# Reading a minibinder's interface with SicP, change by change

The target was the chaperone protein SicP from Yersinia. Its site combined an exposed strand edge, a largely hydrophobic sheet face and neighboring helices, bordered by polar loops.

Target sequence: MDANNLILQEFGQILGLPLSFDKNSQCILIIERKIIISIRANEERWIFHYLLTKNTQSLNNDVFPLCLKLNVILAERGSGSIAYLPDARQFIYVISTQIPSSGGEIEHLLEKIISTGEYIIAELKKHFPFLEYLSS

Starting 74-residue binder: SASDVLKNGFRERLIYAIDIGYDEDGKPYFIVVDNKEPDVYILDLEELLKFLEVKEGDPEIAQAAVDFFKLFIQ

Modelled complex:
């Protein structure tokens, strides 16, 4: 079992789940139905992906400038970025971290990531209330 | 909500973990476990979509989740 799996397993013990990275080097978590997170790992970093929206059907292109503006704020905080996935027409929040040192650190990182995702959704809702958000 | 999760901790929340495997033909299958029940589900893609539709109560969220997982299926 490699180091990434040992660290993830510590987090799994906190959750009561047998966690490991799969053959794509990812761990997918669905929390309280609507919080959907993918964790991918390599030898140097873990990358967290937080699904912000359902598949959007009709999109006001003015949303992209707002995302880019929010990305300035996120960059100033070292907090990742908003990305748009055109194949599924989804917005996601992505952050790359150094490898966590413990399951407790993973728990703390996820708390921050979920809070930031909720902040992003709240900001987008102010201008685009009809975009199909997953949370709140 | 995210604040509800943070208030009560992750252990108190319903959590599904999904692992993606591949059979001998290279087709993906999904191992789904949750933290509240001892059950393990081994599902193909259509079964996963139906499972998520039931558990999420919203077919659009289930579809979005499956399409999101496609980023990571090779």
């Amino acid at each position: 079992m490699d180091a990434n799996n040992l660290i993830l397993q510590e987090f799994g013990q906190i959750l009561g789940l047998p966690l490991s990275f799969d053959k794509n080097s990812q761990c997918i978590l669905i929390i309280e139905r609507k919080i959907i997170i993918s964790i991918r790992a390599n030898e140097e970093r873990w990358i967290f992906h937080y699904l912000l929206t359902k598949n959007t059907q009709s999109l006001n292109n003015d949303v992209f400038p707002l995302c880019l503006k929010l990305n300035v704020i996120l960059a100033e905080r070292g907090s990742g970025s908003i990305a748009y996935l055109p194949d599924a027409r989804q917005f996601i929040y992505v952050i790359s971290t150094q490898i966590p040192s413990s399951g407790g650190e993973i728990e703390h990182l996820l708390e921050k990531i979920i809070s930031t995702g909720e902040y992003i959704i709240a900001e987008l809702k102010k201008h685009f209330p009809f975009l199909e958000y997953l949370s709140s | 909500s995210a604040s509800d999760v943070l208030k009560n901790g992750f252990r108190e929340r319903l959590i599904y973990a999904i692992d993606i495997g591949y059979d001998e033909d290279g087709k993906p299958y999904f191992i789904v476990v949750d933290n509240k029940e001892p059950d393990v589900y081994i599902l193909d893609l259509e079964e996963l979509l139906k499972f998520l539709e039931v558990k999420e109560g919203d077919p659009e969220i289930a579809q979005a989740a499956v399409d999101f997982f496609k980023l990571f299926i090779q």

All structures and effects on binding here came from calculation, not experiment. Each mutant was built on and compared with the best design up to that point, called the reference. Changes were carried forward only where stated.

## The binder's third helix and the interface rim

The first mutant combined L14->K and A64->E, and predicted binding was greatly reduced. Loop position 14 kept its backbone hydrogen bonds to target E32. In helix 3, the glutamate stayed against target K54, as alanine had, and added hydrogen bonds to target N55 and Q90, while binder D67 lost its bond to target N55. Crowding was plausible, but the pair could not separate the two changes.

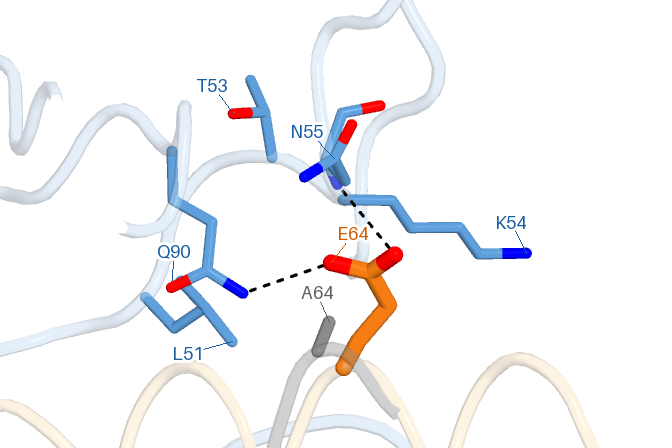
A64->E near target K54, N55 and Q90, with the old side chain gray, the new one orange and target residues blue. Each close-up shows one of several predicted models, with close polar atoms joined by dashes; a bond that most other predictions lack is treated as absent in the text.

I61->W with A65->L, both in helix 3, was strongly disfavored by the calculation. Isoleucine had rested on target K54, whereas tryptophan lay against target I30, R33, I36 and L134. Leucine also reached target I30 and I36, where alanine had made little contact. The two larger side chains may have competed for the same space.

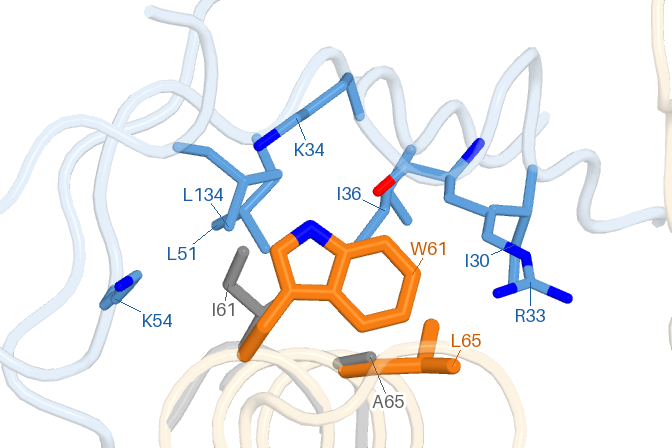
I61->W and A65->L among target I30, R33, I36, K54 and L134.

V33->I, in strand 2, left predicted binding unchanged. Both side chains lay against target L17 and P18, so the extra carbon found no new partner.

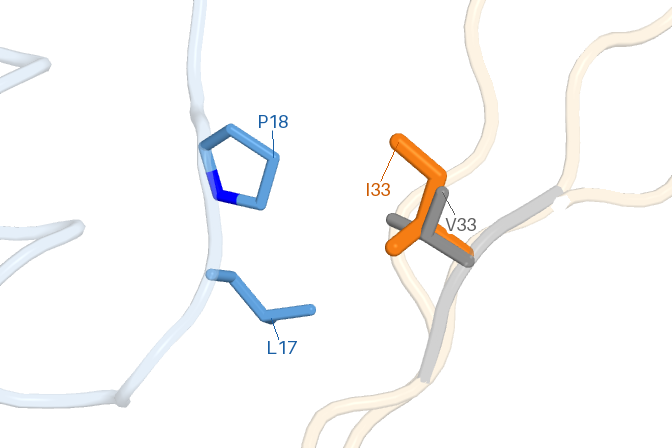
V33->I beside target L17 and P18.

Pairing A2->Y with Q63->N made no real difference in the model. In helix 1, tyrosine gave up alanine's packing on target I114 and E118 for a backbone hydrogen bond to the latter. Position 63, in helix 3, lost only a glancing contact with target N55.

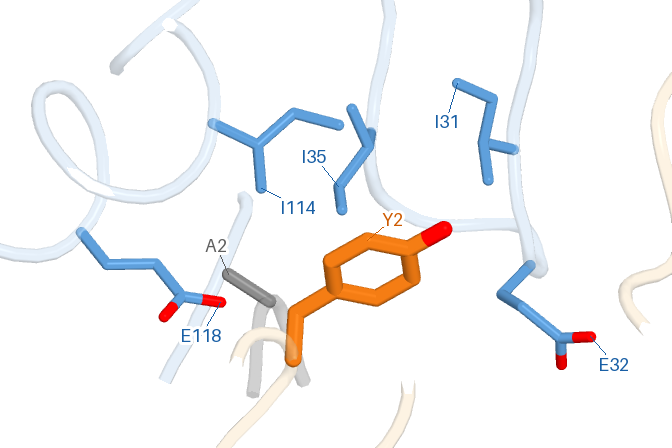
A2->Y near target I35, I114 and E118.

Q63->N alone was also neutral in the calculation. Either amide merely grazed target N55, suggesting that this position contributed little.

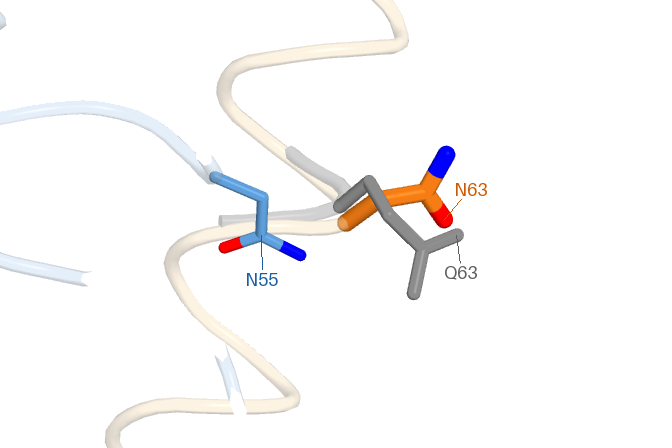
Q63->N next to target N55.

## The paired strand and the loop before it

With V5->H and I18->T, predicted binding was reduced. Valine in helix 1 had brushed target I31, E32 and I35, while histidine held no steady contact. In strand 1, threonine retained isoleucine's backbone pairing and packing with target I28. Added polarity beside hydrophobic surface may have been the cost at either position.

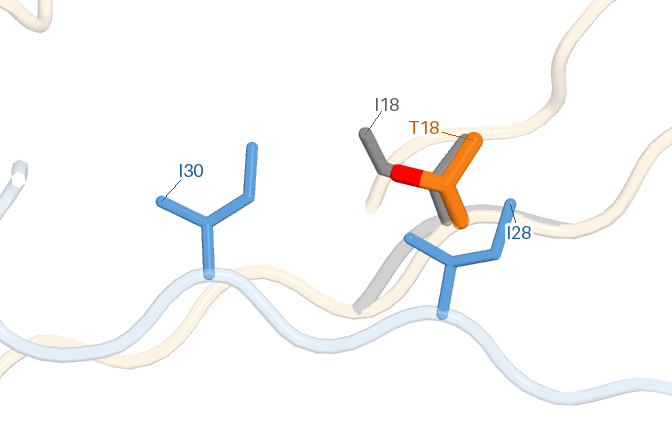
I18->T alongside target I28 and I30.

D19->N was predicted to stabilize the complex and entered the reference. The aspartate in strand 1 had put a negative charge close to target D22. Asparagine kept the packing there and hydrogen-bonded to the backbone and side chain of target S20. A neutral amide of similar size probably relieved repulsion while supplying a hydrogen-bond donor.

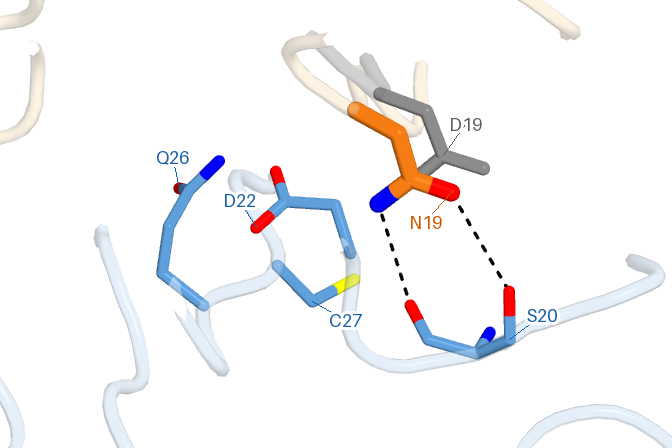
D19->N near target S20 and D22.

The calculation favored F10->L with R13->A, and both loop changes were kept. Leucine retained phenylalanine's contacts with target I31, E107, L110 and E111 but not L15 or I114. Alanine still touched target E32, as arginine had. Binder R11 meanwhile gained packing on target I14 and a salt bridge to target E107. The loop may have settled better with smaller residues, though neither change was tested alone.

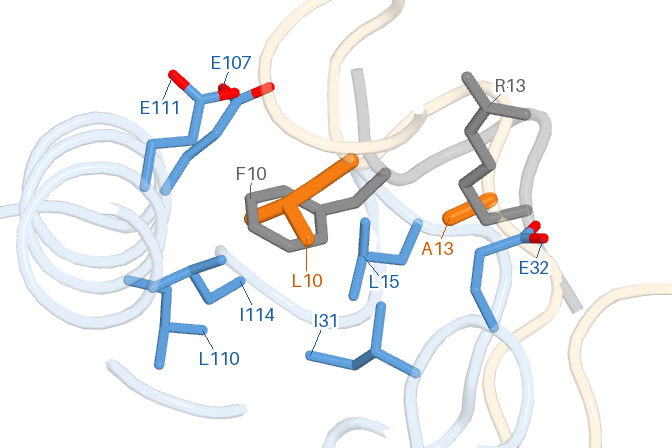
F10->L and R13->A with target I31, E32, E107, L110 and E111.

## The flanks of the strand pair

L6->K plus L71->A left predicted binding about where it was. In helix 1, leucine's packing on target E111, I114 and S115 gave way to a lysine salt bridge with target E118, perhaps an even trade. In helix 3, alanine scarcely reached target L85, which leucine had covered.

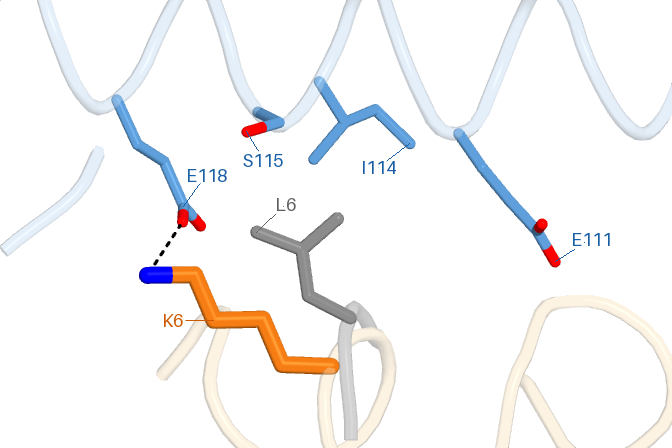
L6->K facing target E111, I114, S115 and E118.

The mutant carrying R11->V and A64->S was about as likely to bind as the reference, by the model. Valine lost the loop's salt bridge to target E107. Serine kept alanine's contacts and added a hydrogen bond to the backbone of target N55. Either both effects were small or they offset each other.

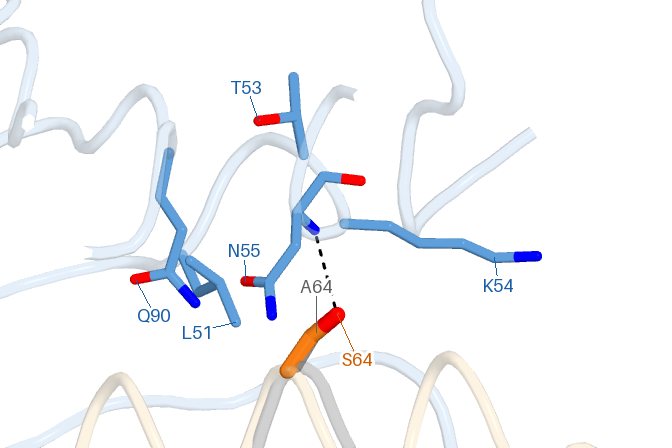
A64->S near target K54, N55 and Q90.

L14->F with I15->Y was neither favored nor disfavored. Position 14 still held target E32 through its backbone, which needed no particular side chain. At the start of strand 1, tyrosine covered the same target residues as isoleucine, L15, L17 and I31, so this patch apparently had room for a ring.

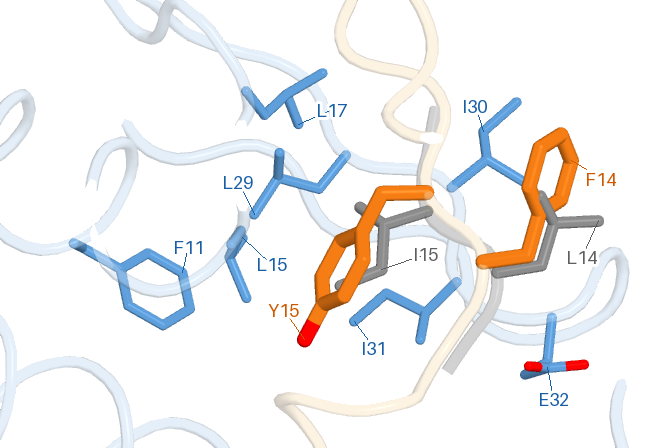
L14->F and I15->Y with target L15, L17, I31 and E32.

Two methionines, L6->M and V33->M, produced no appreciable shift in predicted binding. Of their earlier partners, position 6 kept only target S115 and position 33 only target P18. The lost packing seemed to matter little.

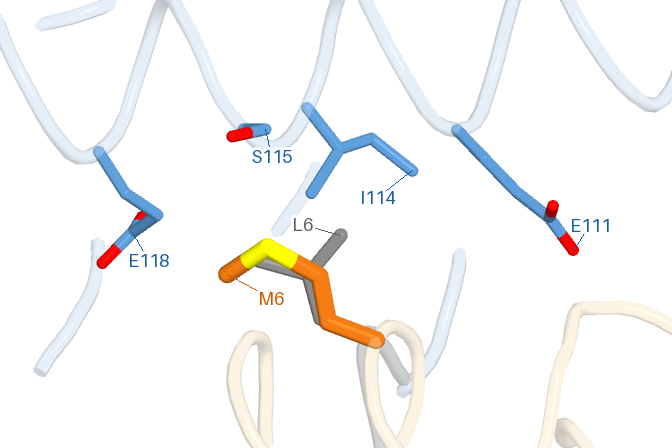
L6->M opposite target E111, I114 and S115.

## Contacts made by the binder's helices

A64->E on its own was predicted to destabilize the complex. Glutamate again added hydrogen bonds to target N55 and Q90, but binder V5, L6 and I18 each lost some packing elsewhere. Since serine had been tolerated, size or charge was a likelier problem than polarity itself. This change probably contributed to the first mutant's larger drop too.

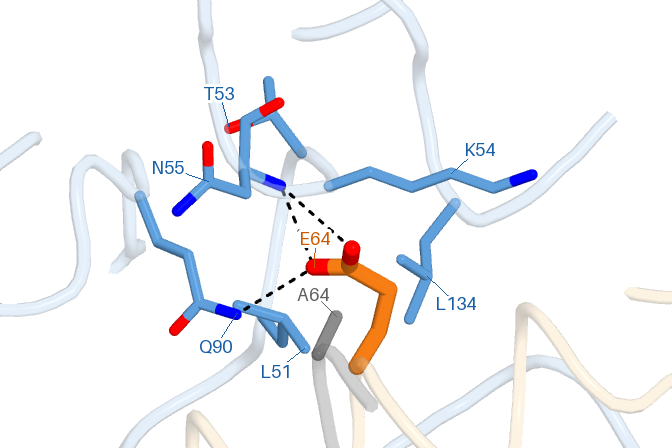
A64->E among target L51, K54, N55 and Q90.

Predicted binding was unchanged by L71->N. Leucine's packing on target L85 dwindled to faint contact with target L85 and Q90. As with alanine earlier, this suggested that a large hydrophobic residue was optional here.

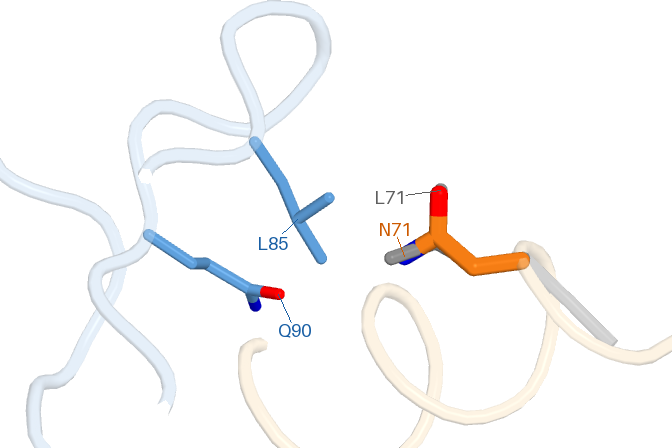
L71->N beside target L85 and Q90.

F68->D together with F72->I made the design less likely to bind, by the model. These helix 3 rings had spread over the target sheet, F68 on target I36, S38, H49, L51 and I92, and F72 on target Q26, S38, R40 and H49. Aspartate hydrogen-bonded to target S38 and H49 but packed only against L51, while isoleucine kept only target R40. Lost aromatic coverage and a partly buried charge were both plausible costs.

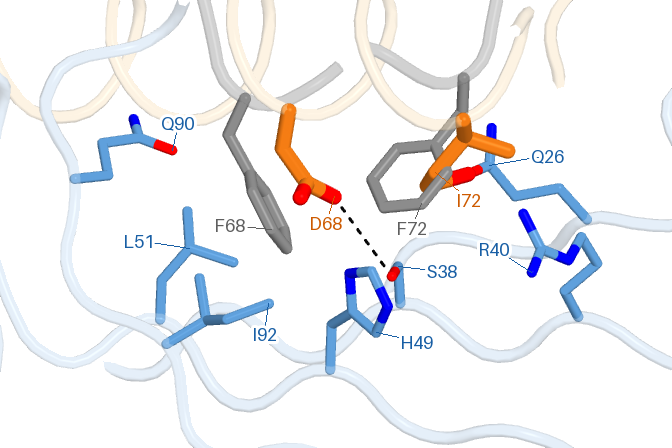
F68->D and F72->I over target S38, R40, H49, L51 and I92.

A2->S had no clear effect on predicted binding. Alanine had leaned on target E118 and serine hardly met it, consistent with a loosely engaged helix tip.

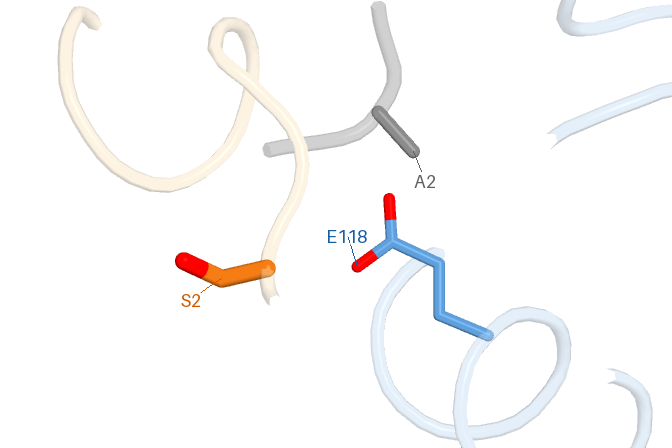
A2->S near target E118, with the old binder laid onto the new pose.

E56->L with F69->I improved predicted binding, and both were retained. In helix 2, leucine kept glutamate's contact with target R33 and also reached target I30. In helix 3, isoleucine stayed on target I28 but gave up phenylalanine's contact with target I36. Binder L52 and A65 now packed against target I30 and I36, respectively. The helices may have seated better on this hydrophobic surface, but the credit belonged to the pair.

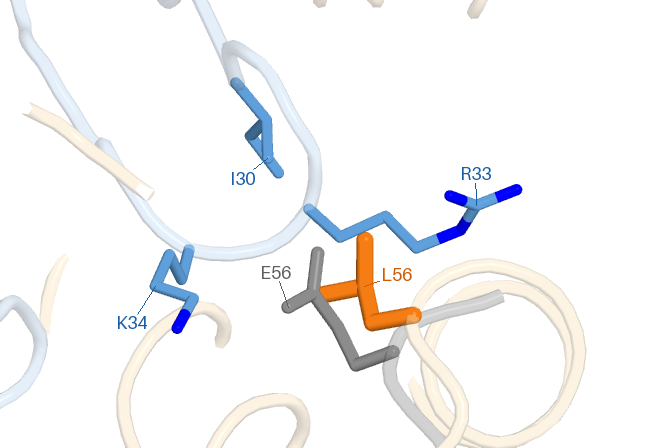
E56->L near target I30, R33 and K34.

## The interface as a whole

The best design carried F10->L, R13->A, D19->N, E56->L and F69->I. The calculation strongly favored it over the start and modelled its interface with confidence.

Final sequence: SASDVLKNGLREALIYAINIGYDEDGKPYFIVVDNKEPDVYILDLEELLKFLEVKLGDPEIAQAAVDFIKLFIQ

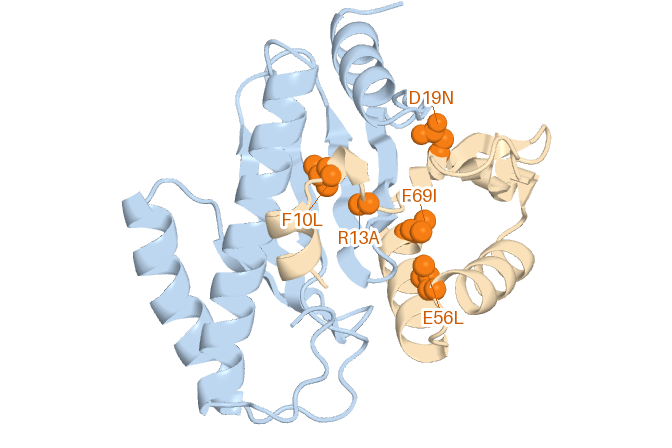
The final complex, with the target pale blue, the binder pale orange and side chains differing from the start as orange spheres.

The predictions favored a binder that paired its backbone at positions 14, 16 and 18 with target E32, I30 and I28, and placed a neutral amide at 19 beside target S20 and D22. On the sheet face they preferred aromatic residues at binder 68 and 72, and aliphatic ones at 56 and 69. In the loop, leucine at 10 with alanine at 13 was preferred. Each of these three preferences rested on a paired change.

Binder positions 2, 6, 11, 15, 33, 63 and 71 tolerated the replacements tried. The calculation argued against acidic residues at 19 and 64, with 64 best kept small, and against bulk at 61 and 65 together, polar residues at 5 and 18 together, and trading the rings at 68 and 72 for aspartate and isoleucine.